# Designing a minibinder against a STAS domain protein

The target is a STAS domain-containing protein from Georgenia.

Target sequence: MPSDAFASGSAAVLASPTRVRIVLAGELDLAIRSDIEEACRDARRYRLPVDLDVRNVTFMDSSIVVLIFSLAASSPLRVIGSTELVQFLFDVTGLAARVEMLEEDPGFPST

Starting binder sequence: MARRRRRFSEEELEELREEWIRELEEFMKELEKRPSKESRLYERQIRAFKDQEPEFLEELKKI

Predicted structure:
Amino acid sequence: MPSDAFASGSAAVLASPTRVRIVLAGELDLAIRSDIEEACRDARRYRLPVDLDVRNVTFMDSSIVVLIFSLAASSPLRVIGSTELVQFLFDVTGLAARVEMLEEDPGFPST
Amino acid sequence: MARRRRRFSEEELEELREEWIRELEEFMKELEKRPSKESRLYERQIRAFKDQEPEFLEELKKI
Repeated sequence: MPSDAFASGSAAVLASPTRVRIVLAGELDLAIRSDIEEACRDARRYRLPVDLDVRNVTFMDSSIVVLIFSLAASSPLRVIGSTELVQFLFDVTGLAARVEMLEEDPGFPST
Repeated sequence: MARRRRRFSEEELEELREEWIRELEEFMKELEKRPSKESRLYERQIRAFKDQEPEFLEELKKI
């Protein structure tokens, strides 16, 4: 049941025995917000540390930042590959102080 | 309505708003020094955030 608009915004969840990863891409706004909310709910069920991959994010409205605040409050959160723009948004909202900012992908366990 | 995951007090939200405004103004000053093509991309993002500030703070209260 894919309902993705092509390349405008997307969210996916990857899970392993030790870690969960949420992968976001494209322009993140109201059109993709409910998919991101669902991904966050899914990630919280695992009760594991969460990686948030933002390497391919090009725009993020404030409602998405709020969702990430909520995720960071409920799970240890590492953020992978922020662009200068995403880094600024996380700095100005105070989110950067609540997460571990990583410049490169530390790897995701398989199986 | 259950508040099982309260992470922000009203004092924290007020401090965040004040810090957020200060940081935004500082970044806008830096954008003035960049090539206009690059600054237009960031300006779109910053303008969206400024327009959404009341909604942003209101949503944070729900956390």

All structures and effects on binding described here come from computation, with no experimental measurement behind them.

## 1. R7L

For R7L, predicted binding to the target is much higher. The starting binder cannot be placed on the target with confidence, so there are no old contacts to compare. In the variant, L7 sits in the binder's N-terminal loop and rests against target F69 and R98. Leucine probably suits an aromatic ring and the aliphatic part of an arginine better than another positive charge does. This variant becomes the parent sequence.

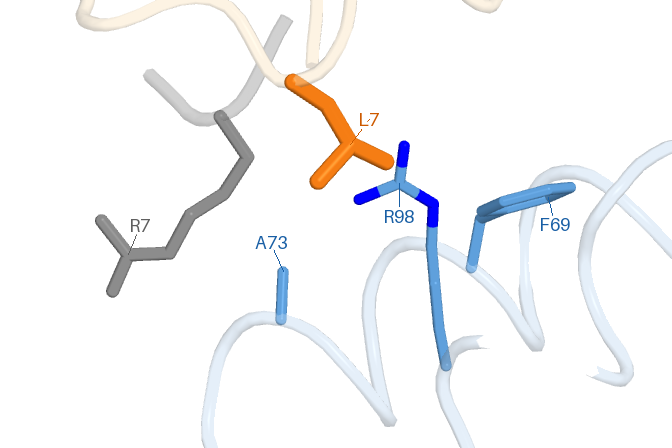
R7L beside target F69, A73 and R98, with the old side chain in gray, the new one in orange and target residues in blue. The close-ups each come from a single predicted structure, whose polar contacts are dashed; only those that persist from model to model count as bonds in the text.

## 2. E19M and Y42A

Together, E19M and Y42A make for a worse predicted binder. Position 19, in helix 1, only grazes target V92 with either side chain, and position 42, in helix 2, still meets target L85. Elsewhere, binder W20 leaves target T93, and binder R34 loses its salt bridge to target E84. The cost cannot be assigned to either substitution, and neither is kept.

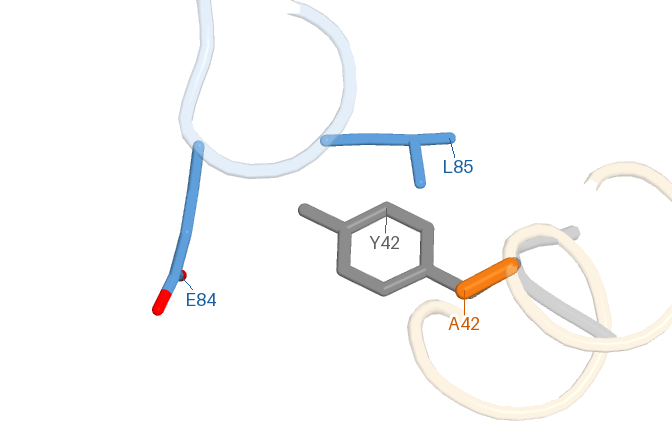
Y42A with target E84 and L85.

## 3. Y42F

When introduced alone, Y42F is predicted to impair binding. The ring keeps target L85 and adds E84, while binder I63 reaches target S70. However, the salt bridge from binder R34 disappears, as do the contacts of binder W20 with target T93 and binder E23 with target F88. Removing a hydroxyl may make the ring a poorer neighbor for the acidic E84. Y42 stays.

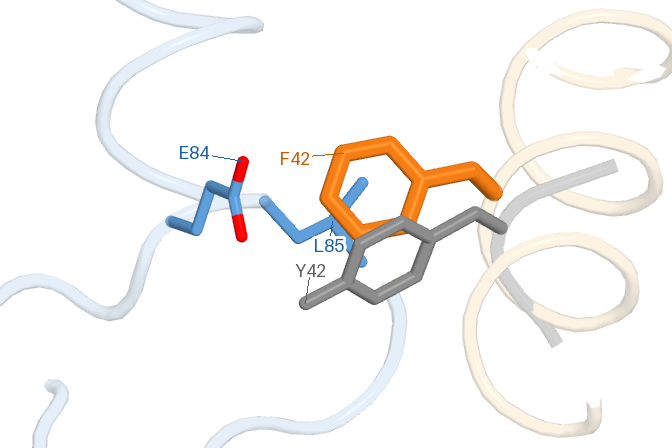
Y42F with target E84 and L85.

## 4. L41T

For L41T, the computed call on binding is neutral. L41, in helix 2, just brushes target T58, and threonine makes no lasting contact. Such a marginal interaction appears dispensable. The parent sequence is unchanged.

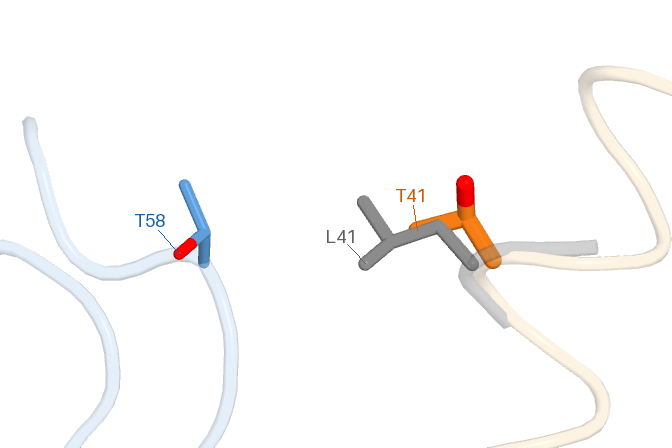
L41T near target T58.

## 5. E23R

E23R renders the binder neither more nor less potent in the prediction. In helix 1, E23 lies against target F88 and V92, whereas arginine keeps only V92. Neither that loss nor the charge reversal seems to matter much, and the substitution is not carried forward.

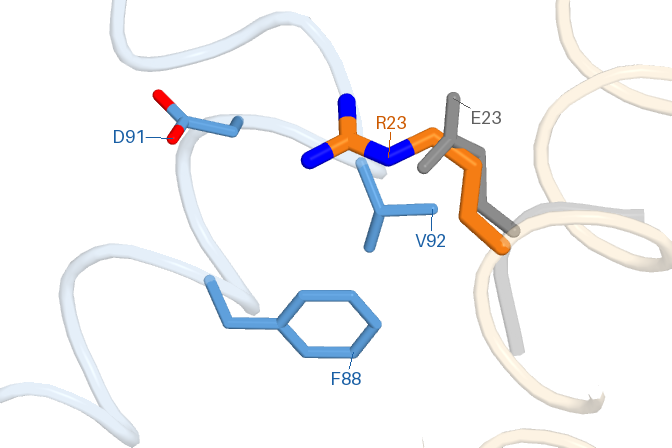
E23R with target F88, D91 and V92.

## 6. E23K and I63L

With E23K and I63L, predicted binding is higher. K23 retains target F88 and V92, and L63, at the binder's C-terminus, retains target F69. The new contacts arise elsewhere: binder F27 meets target E84, and binder F49 meets target V92. The pair may let both helices settle more snugly, though neither substitution can be credited alone. Both enter the parent sequence.

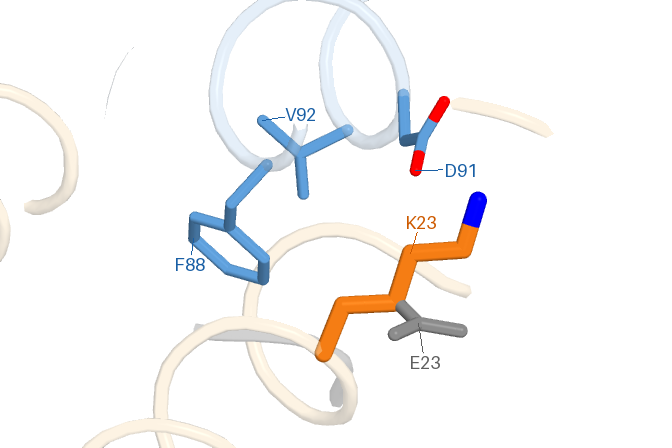
E23K with target F88, D91 and V92.

## 7. L41P and L60H

Against the target, L41P plus L60H makes for a much worse binder in the model. Position 41 has no stable contact before or after, and H60 touches target F69 as leucine did. Binder Q52 trades its hydrogen bond to target D61 for simple packing, and binder K23 loses target F88. Gains elsewhere, including a hydrogen bond from binder Y42 to target E84, do not compensate.

Proline could distort helix 2, and histidine could be too polar for F69, but this variant cannot separate the two. Both are dropped.

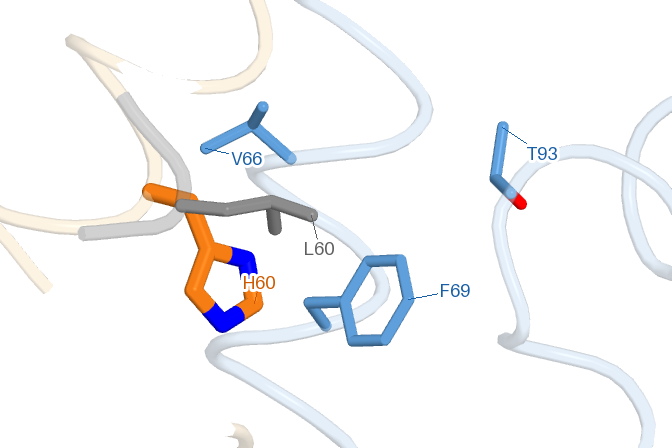
L60H with target V66, F69 and T93.

## 8. Y42N

Introducing Y42N impairs predicted binding. Asparagine still touches target L85 and nothing shifts elsewhere, so the contacts do not explain the decline. A small polar side chain may cover that leucine less well than tyrosine, which stays.

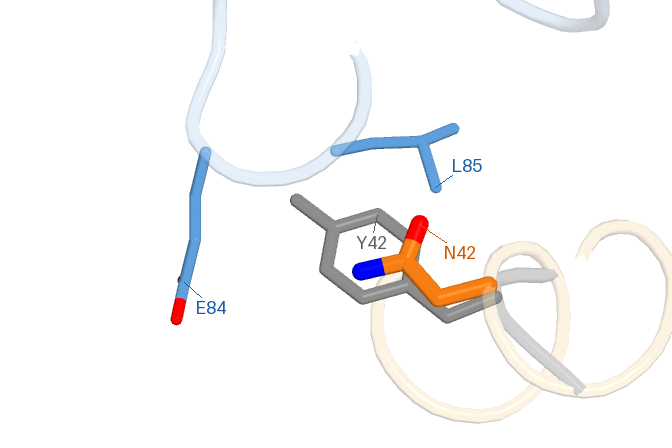
Y42N with target E84 and L85.

## 9. R44F

The computed verdict on R44F is strongly unfavorable. R44, in helix 2, forms a salt bridge with target E27 and lies against target F59, while phenylalanine holds neither. Neighboring binder Q45 also loses target L89 and its hydrogen bond to the backbone of target M60, despite some new packing by binder Y42, I46 and F49. The charge pair probably anchors this stretch of helix, so the aromatic neighbor alone is not enough to make a ring fit. R44 is retained.

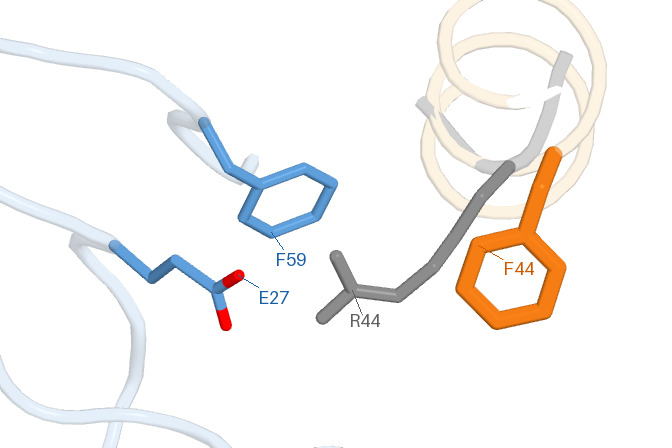
R44F with target E27 and F59.

## 10. L16N and R44M

L16N and R44M together render the binder far less potent, as modelled. In helix 1, asparagine gives up the contact of L16 with target T93. Methionine, though long and flexible, keeps neither the salt bridge to target E27 nor the contact with target F59, and binder A48 loses F59 too. This fits a need for charge at position 44, but L16N may share the blame. Neither is kept.

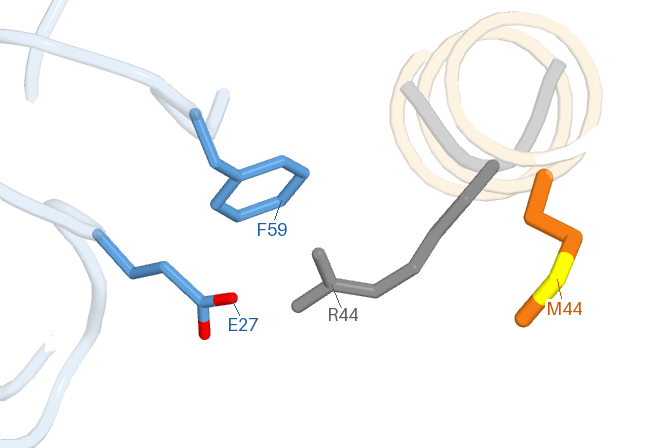
R44M with target E27 and F59.

## 11. F56L

For F56L, expected binding is much lower. From helix 2, F56 spans target S62, V65, V66, F69 and T93, while leucine reaches only S62. Binder W20 also loses T93. Leucine is hydrophobic, but apparently too small to fill this broad, largely nonpolar patch. The parent sequence keeps F56.

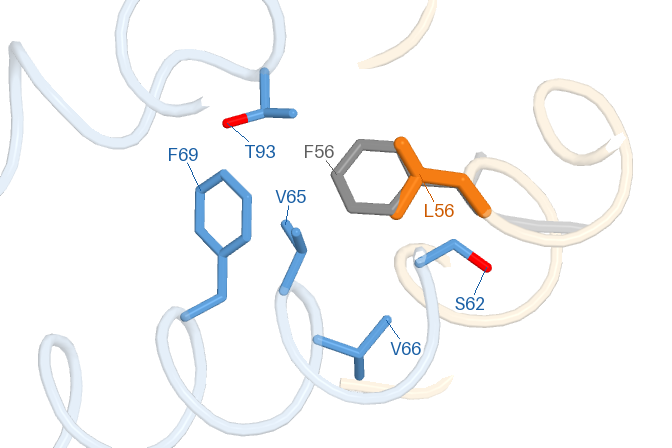
F56L with target S62, V65, V66, F69 and T93.

## 12. W20Y

W20Y makes for a much better predicted binder. Both rings, in helix 1, lie against target V92 and T93, so the differences in contact are elsewhere. Binder F49 moves from target V92 to M60 and V65, and binder L63 gains target V66, while binder L7 and K23 lose target R98 and F88, respectively. The smaller ring may leave room for helix 2 to seat better. W20Y joins the parent sequence.

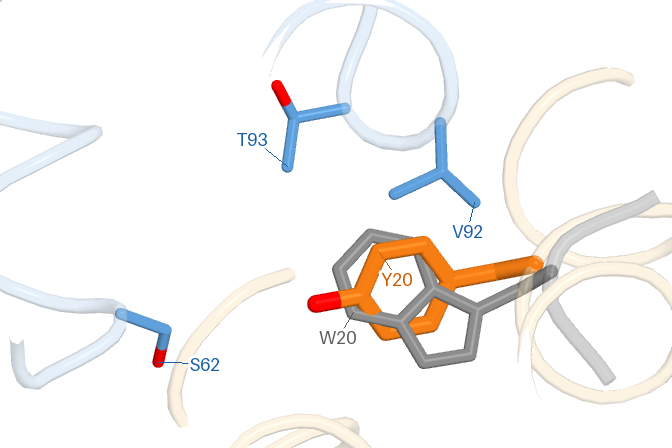
W20Y with target S62, V92 and T93.

## 13. F27K

In this binder, F27K is predicted to impair binding. The binder's F27, in helix 1, covers target E84 and F88, while lysine keeps only F88. A positive charge near E84 might look attractive, but no new salt bridge forms and the existing one from binder R34 is lost. The ring's packing seems more useful, and it stays.

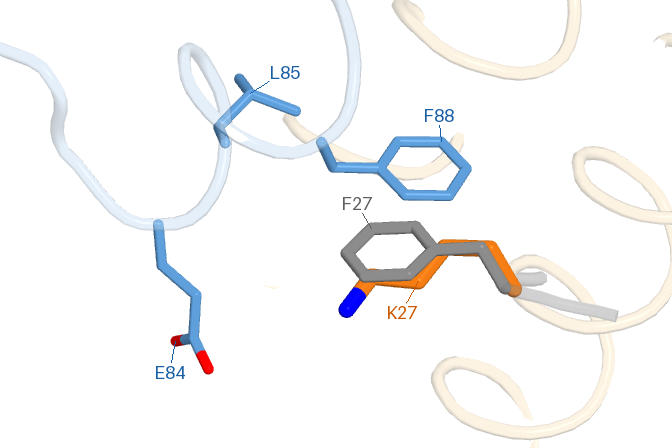
F27K with target E84, L85 and F88.

## 14. R44K

R44K comes out neutral for computed binding. Lysine preserves both the salt bridge to target E27 and the packing against target F59. Given the phenylalanine and methionine variants, this suggests that a long, positive side chain is what the site needs. The parent sequence keeps arginine.

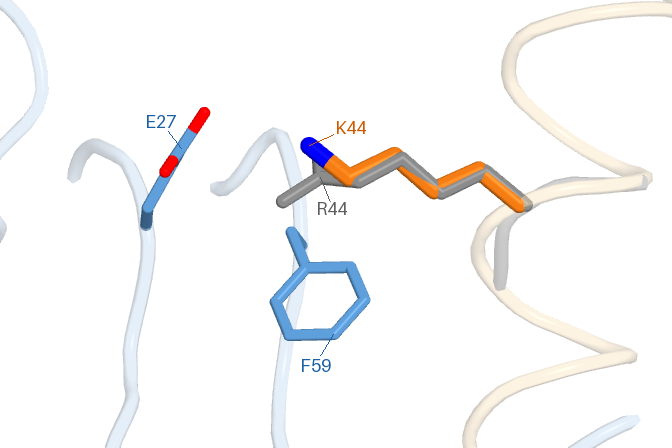
R44K with target E27 and F59.

## 15. Y42I

Y42I leaves the binder less potent in the prediction. Isoleucine maintains contact with target L85, but binder F27 loses target E84. Every replacement so far touches L85 and still fares worse, so that contact cannot explain the preference. Tyrosine's combination of ring and polar tip may best suit this partly charged surface, and it is retained.

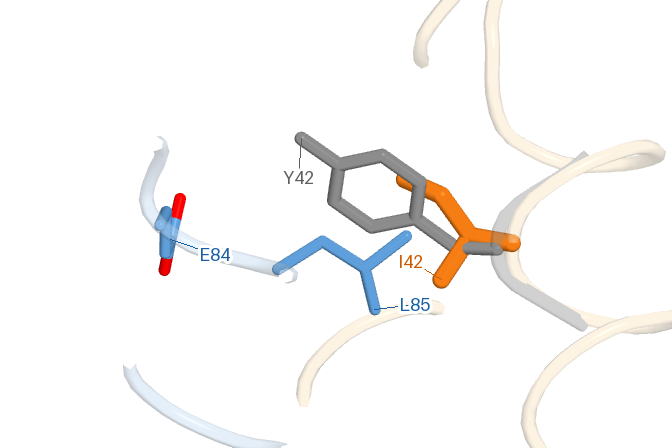
Y42I with target E84 and L85.

## 16. E15R

For E15R, predicted binding is steady. Neither side chain at this helix 1 position makes a persistent target contact, which probably explains why reversing the charge is tolerated. The substitution is not adopted.

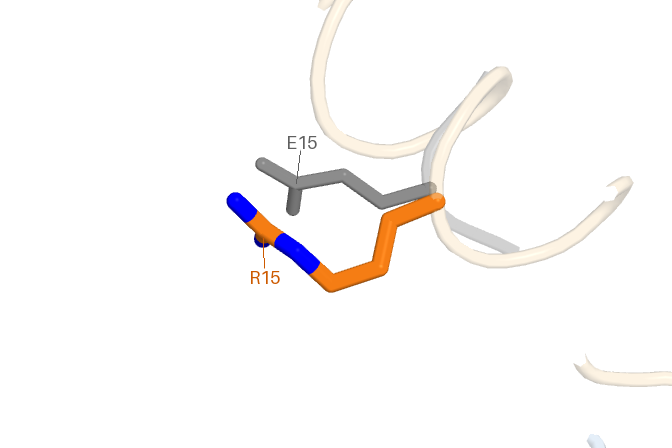
E15R, with no target residue close enough to show.

## 17. E58K

E58K makes for an essentially unchanged binder in the model. This helix 2 position also stays clear of the target with either residue. Binder L7 regains target R98, without evident benefit, and the parent sequence stands.

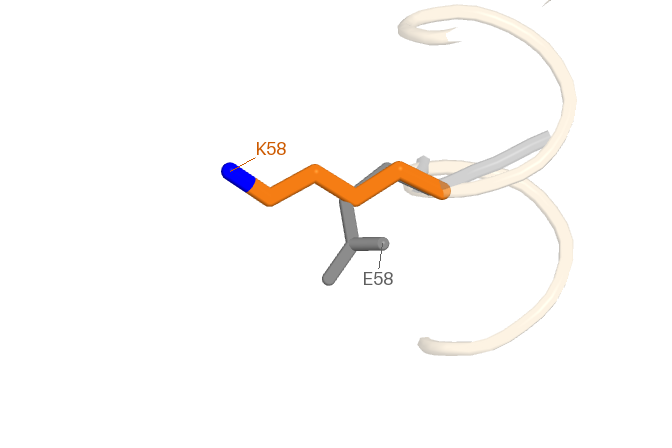
E58K, with no target residue near enough to be drawn.

## 18. L24V

When introduced, L24V impairs modelled binding. L24, in helix 1, sits firmly against target F88 and V92, which the shorter valine only skims. Binder F27 loses target E84 and binder F49 loses target M60. A new salt bridge from binder K23 to target D91 does not make up the difference, suggesting that hydrophobic reach matters more here. L24 stays.

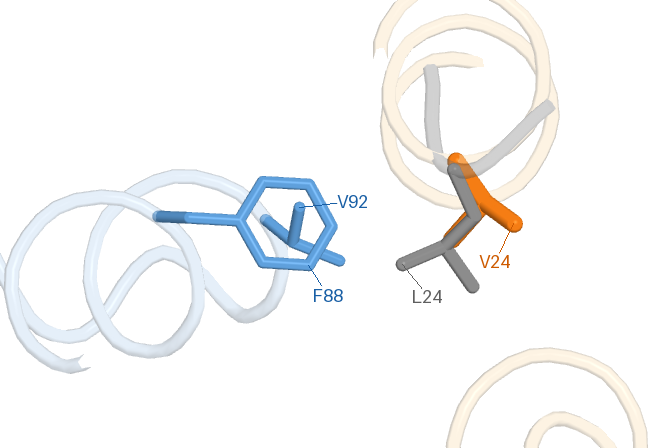
L24V with target F88 and V92.

## 19. Y20D

The predicted effect of Y20D on binding is strongly unfavorable. Aspartate keeps target V92 but loses T93, and binder L24, F27 and F49 lose target V92, E84 and M60, respectively. Binder Y42 gains a hydrogen bond to target E84, but binder E38 also comes close to that like charge. A short, charged side chain probably cannot replace a ring on this largely nonpolar surface. Y20 is retained.

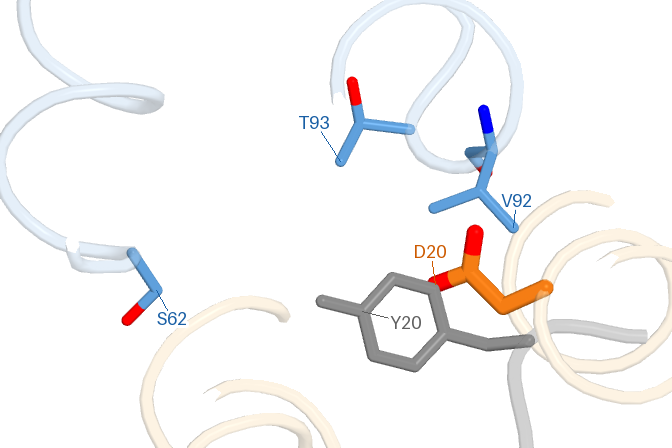
Y20D with target S62, V92 and T93.

## The final design and what the target wants

The best design is variant 12, which carries R7L, W20Y, E23K and I63L. It has a confidently modelled interface and is predicted to bind far better than the start.

Final sequence: MARRRRLFSEEELEELREEYIRKLEEFMKELEKRPSKESRLYERQIRAFKDQEPEFLEELKKL

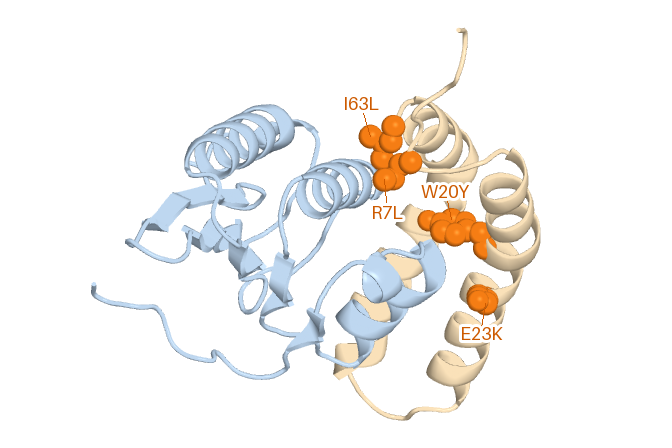
The final complex, with the target in pale blue, the binder in pale orange and side chains that differ from the start as orange spheres.

The predictions favor well-fitted hydrophobic side chains across the target's helices. Binder position 56 wants a ring for the patch around target V65 and V66, next to binder F49. Along target F88, V92 and T93, the favored binder residues are tyrosine at 20, leucine at 24 and phenylalanine at 27. Leucine is preferred to arginine at 7, where it joins binder F8, L60 and L63 around target F69.

Among the polar features, the predictions favor arginine or lysine at binder position 44 for target E27, and tyrosine at 42 beside target L85. The final model also pairs binder R34 with target E84, and has hydrogen bonds from binder Q45 to the target M60 backbone and from binder Q52 to target D61 and S62.

On these predictions, avoid shrinking binder positions 24 or 56, putting aspartate at 20 or lysine at 27, removing the charge at 44, or combining L41P with L60H. Bigger is not always better, since tyrosine outperforms tryptophan at 20, and charge reversals away from the interface, at 15 and 58, offer no predicted gain.